Side-chain substitutions in an antibody Fv directed at an ArnR1-like domain

The antibody covers a largely helical surface of its target, where charged side chains lie among hydrophobic ones and a loop presents a glutamate. The target is an ArnR1-like winged helix-turn-helix domain-containing protein from Candidatus Nitrosocosmicus oleophilus. All structures and effects here are predicted, and none comes from measurement.

Target sequence: MLLSLKEDLIVKILEISKEGIAKSKIFESLTYLSKSQINRTLAYIVDNRMLQFTEINLQYVTTDKGLSYLEDRYNQKL

Starting Fv: VH: QVQLVESGGGLVKPGGSLRLSCAASGFTFSSYWMTWIRQAPGQGLEWVSYISAGGGKIYYADSVKGRFTISRDNAKNSLFLQMNSLRVEDTAVYYCARSRLGYTLRVWGQGTTVTVSS VL: DIQMTQSPSSLSASVGDRVTITCRASQSIYLSLNWYQQKPGKAPKLLIYAAIILQSGVPSRFSGSGSGTDFTLTISSLQPEDFATYYCQQHLIGTPWTFGQGTRLEIK

Predicted complex (target, then binder):
């Protein structure tokens, strides 16, 4: 786990990627964050298999593991 | 090109039954989750039911559980809503809509009208 | 169920105005919120998904903001074709979907 990553950024990326999203759209939508922060977070959640990159569509898609992570986070706060 | 067309609406008495259909064209129907949304006259939108791409996950609004059954036939690119024990408050325009994975409704049909009245 | 409350229920505005519409969830839904536009006699049209992401083909004058319980749809410079009813919709995992009651935007 990257110590410089905010857990809320992980959740945010998993949420916006649930049905697929291009990297350029992620950058365009999260303009208050550096590209370096976004890239590190993307690498982390892909490496942990919570997000996958599809080369055919050039999109990030939240995996079943990523959806489980979201559900666990939502249940902890309920 | 991408198109959803609802049919099967009509006038029915309380306690009656009706079966709605939604014909899909212009896309790989079996790859998408499908949803029924309804809108009573002069009212807002209400989710009714959705079904996963393969048909293995089915969810209903509490207001219709036990009375309505969603189904799909992927070979015929068709979505269905069997409505039993109809009530006056089921009166609405019924839309079918598609989503990739059941979160966001990007394509909608034009709706079919169901009127439940004595 | 998660209640979605929109404010205002209706408003009048002039072409060129900046318009904000709010949506409040009865519990945190994080970013699990969509915005739709509906014109009379037509099906709704998606504007914003995941609270903040502009749907392809939607004009850039539309934007979404917020997370958790409080969400805002903004139209930066109102156009004649923007007079419609706007709905928010939550899709939090593990909950039944719910819509806000709608906000009718009328010409002044």
């Amino acid at each position: 786990m990257l110590l410089s990553l905010k857990e809320d950024l992980i959740v945010k990326i998993l949420e916006i990627s649930k049905e697929g999203i291009a990297k350029s759209k992620i950058f365009e939508s999260l303009t208050y964050l550096s590209k370096s922060q976004i890239n590190r977070t993307l690498a982390y959640i892909v490496d942990n298999r919570m997000l996958q990159f599809t080369e055919i569509n050039l999109q990030y898609v939240t995996t079943d593991k990523g959806l489980s992570y979201l559900e666990d986070r939502y249940n902890q706060k309920l | 090109q991408v198109q959803l067309v609802e049919s099967g609406g009509g006038l029915v008495k309380p306690g009656g039954s009706l079966r709605l259909s939604c014909a899909a064209s212009g896309f790989t129907f079996s790859s998408y989750w499908m949803t029924w949304i309804r809108q009573a006259p002069g009212q807002g939108l209400e989710w009714v039911s959705y079904i996963s791409a393969g048909g293995g996950k089915i969810y209903y609004a509490d207001s219709v559980k036990g009375r309505f059954t969603i189904s799909r036939d992927n070979a015929k690119n068709s979505l269905f809503l069997q409505m039993n024990s109809l009530r006056v408050e089921d009166t609405a325009v019924y839309y079918c809509a598609r989503s990739r994975l059941g979160y966001t409704l990007r394509v909608w049909g034009q709706g079919t009208t169901v009127t439940v009245s004595s | 169920d998660i209640q979605m409350t929109q404010s205002p229920s209706s408003l009048s505005a002039s072409v060129g105005d900046r318009v904000t519409i709010t949506c409040r969830a009865s519990q945190s839904i994080y970013l699990s919120l969509n915005w739709y536009q509906q014109k009379p006699g037509k099906a709704p049209k998606l504007l914003i998904y995941a609270a903040i992401i502009l749907q392809s083909g939607v004009p850039s004058r539309f934007s979404g903001s917020g997370s958790g319980t409080d969400f805002t749809l903004t139209i930066s410079s109102l156009q004649p074709e923007d007079f419609a009813t706007y709905y928010c919709q939550q899709h939090l995992i593990g909950t039944p979907w719910t819509f806000g009651q709608g906000t009718r935007l009328e010409i002044k």

Numbering is sequential along each chain. Antibody residues carry the label VH or VL, and unlabelled residues belong to the target.

In the starting model, CDR-H3 gathers around Glu19. VH residues 100 to 103 make backbone hydrogen bonds to it, and VH Arg106 adds a salt bridge. The VL loops cover the neighbouring helices, including Lys12, Glu15, Ile16, Lys18 and the stretch from Leu70 to Tyr74. Each mutant is compared with the running best, initially this Fv.

The VL Y30W mutant is built from the starting design and is predicted to bind neither more strongly nor more weakly. In CDR-L1, VL Tyr30 rests against Tyr74, and the larger indole also reaches Val11, Arg73 and Lys77. Meanwhile VH Arg100 loses its hydrogen bond to Glu19. The wider contact brings no net gain, and tyrosine stays.

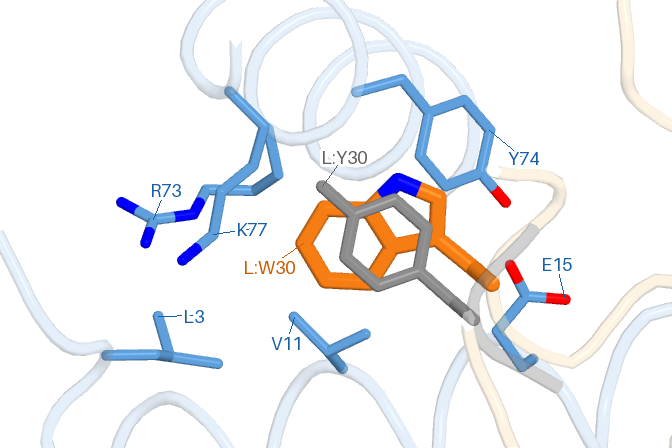
VL Y30W near Val11, Arg73, Tyr74 and Lys77, with the old side chain gray, the new one orange and target residues blue. In every panel, a dashed line is a polar contact in that particular model; the text follows the consensus of the predictions, so the two can differ.

If VH L101I + VH Y103H + VL I53D were made, predicted binding would be severely compromised. Originally VH Leu101 and VH Tyr103 lie against Glu19, and VL Ile53 in CDR-L2 touches Ile16, Ile21 and Lys25. The mutant cannot be placed reliably on the target. Putting a carboxylate beside two isoleucines may be costly, but the three effects cannot be separated.

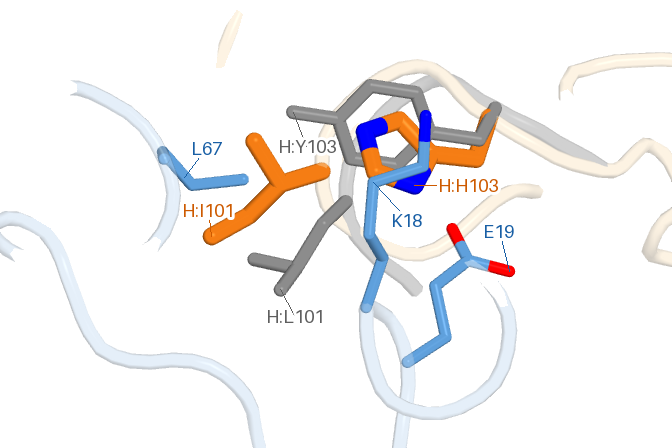
VH L101I + VH Y103H near Lys18, Glu19 and Leu67, superimposed on the earlier pose.

With VH L101F + VL L92R, the modelled complex seems more tightly bound. VH Phe101 keeps the leucine's contacts with Glu19 and extends to Val61 on a strand, a suitable hydrophobic partner for its ring. VL Arg92 in CDR-L3 lies against Tyr74, as leucine did. Elsewhere VH Thr104 meets Glu19, VL His91 gains a backbone hydrogen bond with Lys18, and VL Ile53 leaves Ile21. Either substitution could be responsible, and both enter the running best.

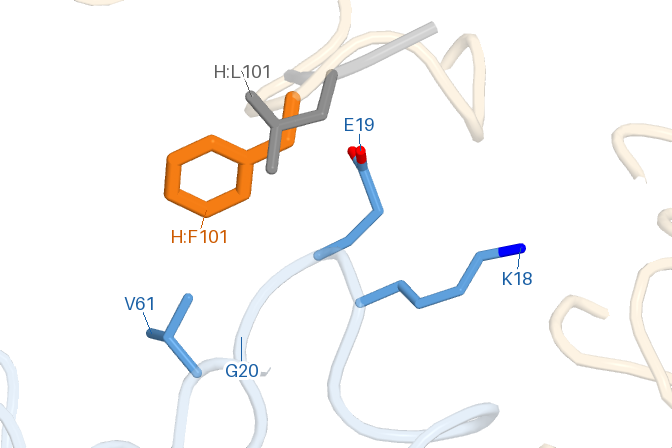
VH L101F beside Lys18, Glu19 and Val61.

Per the model, VH G102P + VL R92L + VL I93L probably leaves recognition of the target intact. Proline has no amide hydrogen, and the bond from VH Gly102 to Glu19 disappears along with those from the two preceding residues, although VH Thr104 forms a new one. VL Leu92 still touches Tyr74, while VL Leu93 keeps Glu71 and Tyr74 but gives up Leu67 and Leu70. The contacts do not explain why these losses are tolerated. The running best is unchanged.

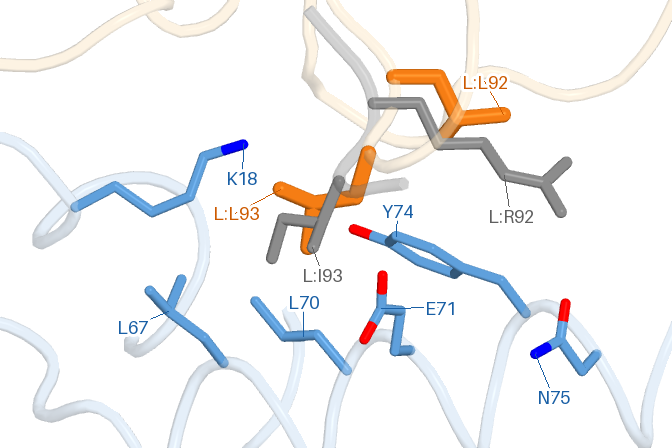
VL R92L + VL I93L beside Leu67, Leu70, Glu71 and Tyr74.

For VH G102P + VH Y103W, predicted binding deteriorates. Proline again removes the bonds from VH residues 100 to 102 to Glu19, and VH Phe101 leaves Val61. Tryptophan adds contact with Leu67 but lacks the backbone bond that tyrosine made to Glu19. Since the previous mutant tolerates proline, the loss may reflect the tryptophan or the combination. Neither is kept.

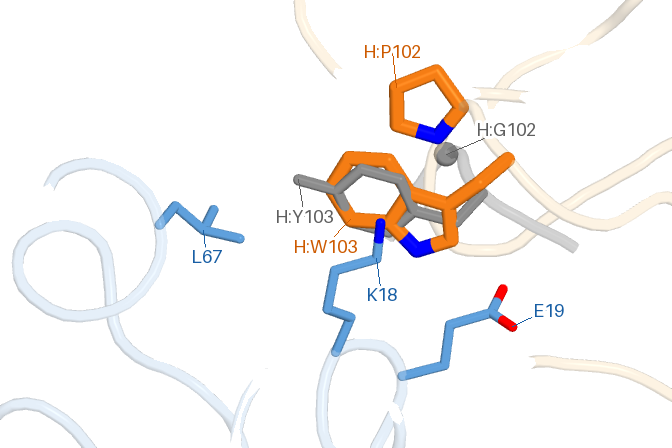
VH G102P + VH Y103W beside Lys18, Glu19 and Leu67.

The VL L54F mutant is expected to bind about as strongly as the running best. This CDR-L2 position hydrogen bonds to Lys25 through its backbone both before and after, which probably explains why the side chain makes little difference. Leucine stays.

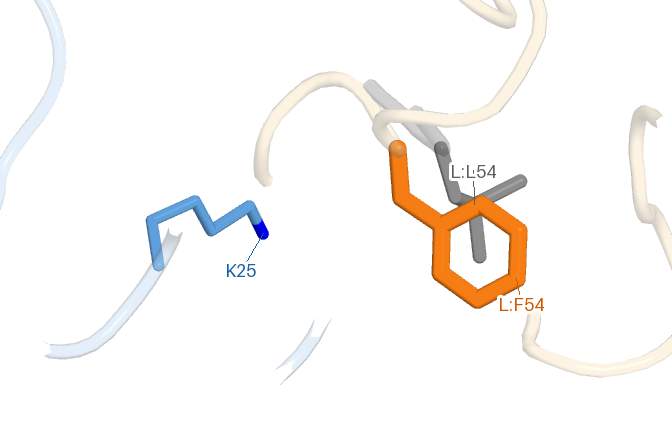
VL L54F beside Lys25.

If VL L31E + VL A50H were made, binding would be expected to fall sharply. VL Leu31 lies against Lys12 and Glu15, and VL Ala50 against Ile16, but the mutant has no dependable docked position. The new glutamate may repel Glu15, and histidine may be too bulky for the space alanine fills.

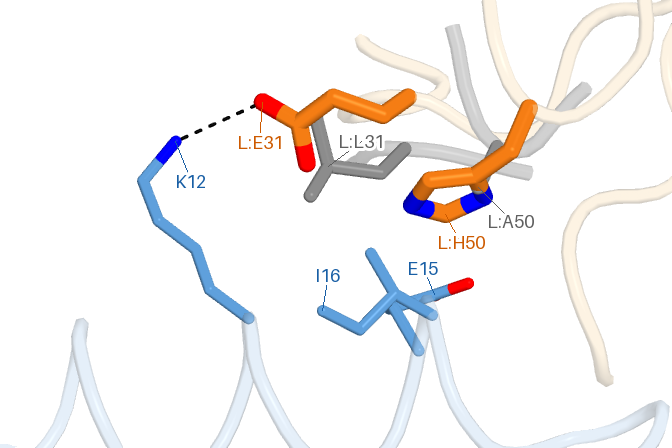
VL L31E + VL A50H near Lys12, Glu15 and Ile16.

With VL S32F + VL A50T, the modelled complex seems far more loosely bound, and its arrangement is uncertain. VL Ser32 hydrogen bonds to Glu15, Lys18 and Tyr74 in the running best, a role that a phenyl ring cannot fill. Threonine also adds bulk beside Ile16. Small residues seem suited to these sites, though neither is tested alone.

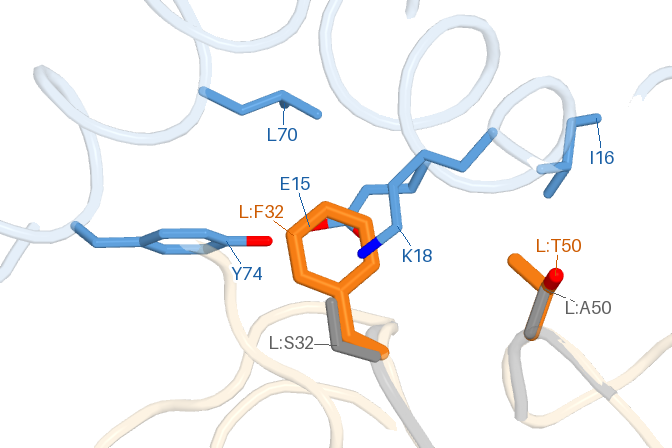
VL S32F + VL A50T near Glu15, Ile16, Lys18 and Tyr74, superimposed on the earlier pose.

According to the model, VL L31F greatly impairs recognition of the target. Phenylalanine touches Lys12 and Glu15 just as leucine does, so the contacts leave the drop unexplained. The rigid ring may simply fit this helix face less well, and leucine is retained.

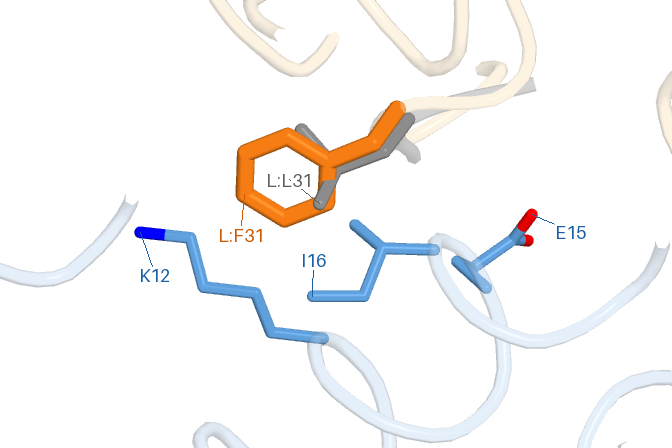
VL L31F against Lys12, Glu15 and Ile16.

For VH Y103F + VH T104S + VH L105F, predicted binding improves. VH Phe103 preserves the tyrosine's contacts with Lys18 and Glu19, backbone bond included, and also reaches Leu67. Removing the hydroxyl may suit that hydrophobic neighbour. VH Ser104 touches Glu19 as threonine did, and VH residue 105 makes no lasting contact in either form. In CDR-H2, VH Lys57 gains a salt bridge to Asp64. The credit cannot be divided, and all three substitutions are carried forward.

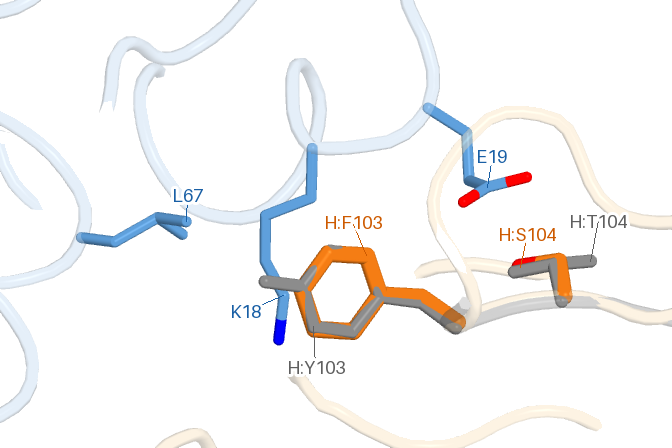
VH Y103F + VH T104S beside Lys18, Glu19 and Leu67.

The VL Y30M + VL R92D mutant is predicted to be a much weaker binder than the running best. Both original residues lean on Tyr74, with VL Tyr30 also touching Val11, and no reliable complex emerges once they are replaced. Aspartate reverses a charge near a surface bearing Glu15 and Glu71, a plausible cause, although methionine may contribute.

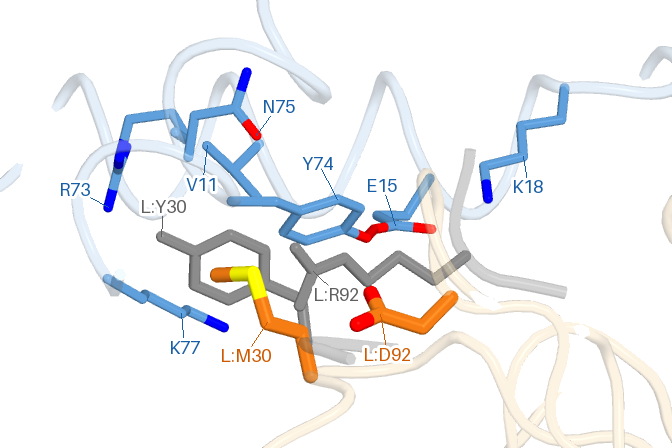
VL Y30M + VL R92D near Val11, Glu15 and Tyr74.

If VL Y30V were made, computed binding would probably improve. Valine keeps the tyrosine's contacts with Val11 and Tyr74 and adds Glu15. VL Ile52 now meets Ser29, while VL Leu54 loses its bond to Lys25. Since tryptophan brings no benefit here, a compact hydrophobic residue may let the loop settle better against the helices. This mutant becomes the running best.

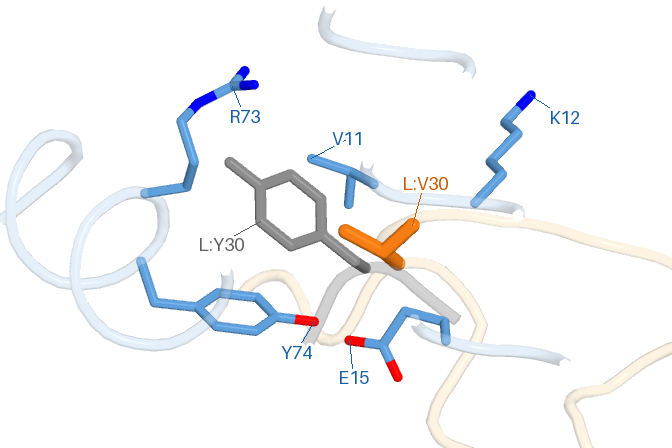
VL Y30V among Val11, Glu15 and Tyr74.

With VH F101V, the modelled complex seems more loosely bound. Valine still touches Glu19 but no longer reaches Val61. The backbone bonds from VH residues 100 to 102 are lost, as is the salt bridge to Asp64, and new bonds from VH Ser104 to Glu19 apparently do not compensate. This single substitution suggests that a larger, less cramped side chain helps seat the loop, and phenylalanine stays.

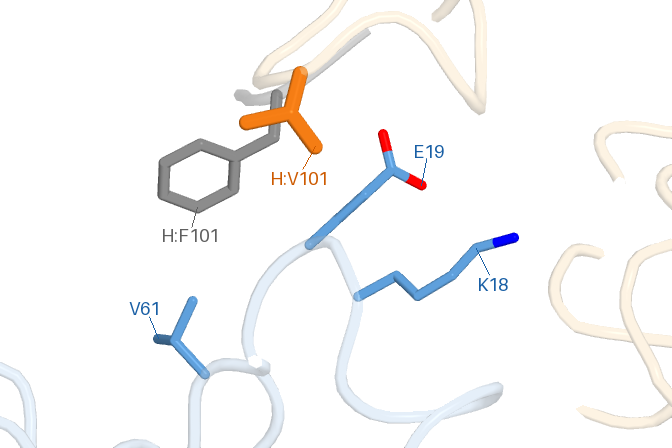
VH F101V beside Lys18, Glu19 and Val61.

Per the model, VH S99G + VL L54R + VL R92I strongly impairs recognition. VH Ser99 and VL Leu54 only graze Glu19 and Lys25, respectively, and their replacements make no persistent contact. VL Ile92 still meets Tyr74. VH residues 100 and 101 lose their bonds to Glu19, and VH Lys57 switches from Asp64 to Glu71. Glycine may loosen CDR-H3, though its effect is not isolated.

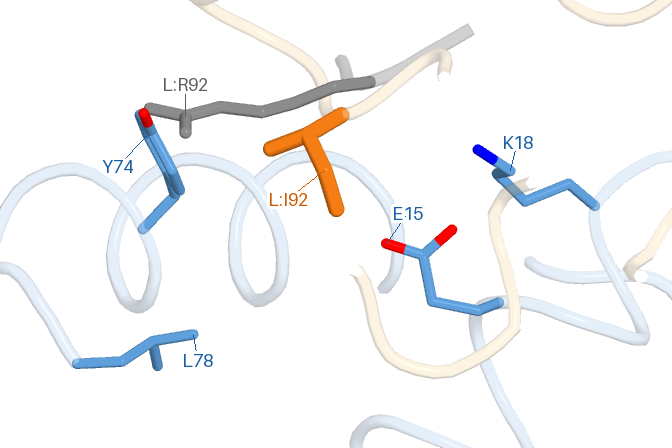
VL R92I near Glu15, Lys18 and Tyr74.

For VH S99G + VL I93L, predicted binding deteriorates steeply. VL Ile93 spans Leu67, Leu70, Glu71 and Tyr74, whereas leucine here keeps only Leu67. The same two bonds to Glu19 vanish, along with the bridge to Asp64. VL I93L appears earlier in a neutral combination, while both mutants with glycine at this site fare poorly, suggesting that VH Ser99 supports the loop's shape.

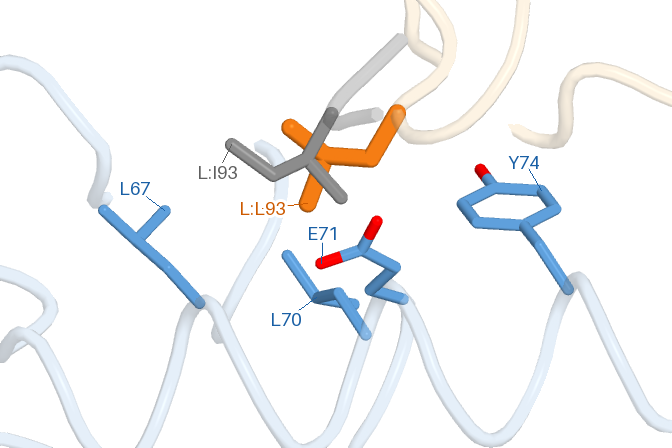
VL I93L beside Leu67, Leu70, Glu71 and Tyr74.

The VH F103G + VL I93M mutant is expected to bind far more weakly than the running best. Glycine gives up the ring's contacts with Lys18, Glu19 and Leu67, and methionine retains only Glu71. VH Phe101 shifts from Glu19 toward Lys18 and Leu67, as though filling the vacancy. Stripping hydrophobic contact from two neighbouring sites probably accounts for the loss.

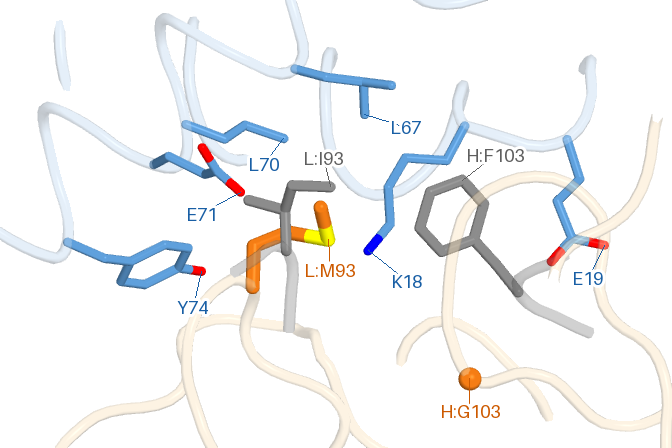
VH F103G + VL I93M near Lys18, Glu19, Leu67 and Glu71.

The best design overall carries VH L101F + Y103F + T104S + L105F and VL Y30V + L92R. It is predicted to bind far better than the starting Fv, with a confidently modelled interface.

Final Fv: VH: QVQLVESGGGLVKPGGSLRLSCAASGFTFSSYWMTWIRQAPGQGLEWVSYISAGGGKIYYADSVKGRFTISRDNAKNSLFLQMNSLRVEDTAVYYCARSRFGFSFRVWGQGTTVTVSS VL: DIQMTQSPSSLSASVGDRVTITCRASQSIVLSLNWYQQKPGKAPKLLIYAAIILQSGVPSRFSGSGSGTDFTLTISSLQPEDFATYYCQQHRIGTPWTFGQGTRLEIK

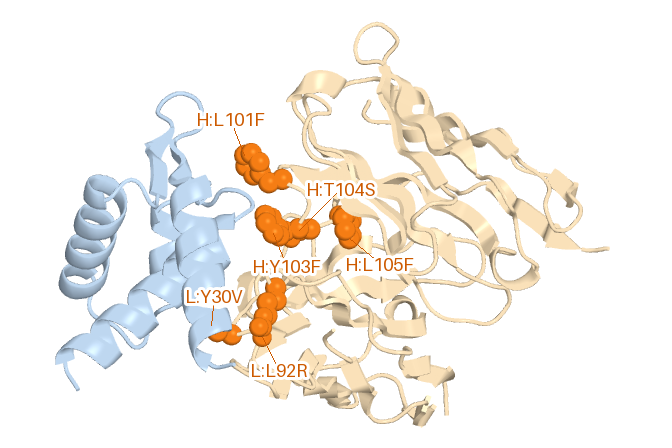
The final complex, with the target pale blue, the Fv pale orange and the substituted side chains as orange spheres.

For this target, the predictions favor a CDR-H3 that surrounds Glu19 with backbone hydrogen bonds and a salt bridge from VH Arg106. They favor phenylalanines at VH 101 and 103, reaching Val61 and Leu67, with serine kept at VH 99 and VH Lys57 paired with Asp64. In VL, they favor compact valine at 30, leucine at 31, a small hydrogen-bonding residue at 32 for Glu15 and Lys18, alanine at 50 and isoleucine at 53 against Ile16, and arginine at 92 and isoleucine at 93 along the helix bearing Tyr74.

The clearest substitutions to avoid are valine at VH 101 and phenylalanine at VL 31. On evidence from combinations alone, the predictions also disfavor glycine at VH 99 or 103, added bulk at VL 32 or 50, and acidic residues at VL 31, 53 or 92.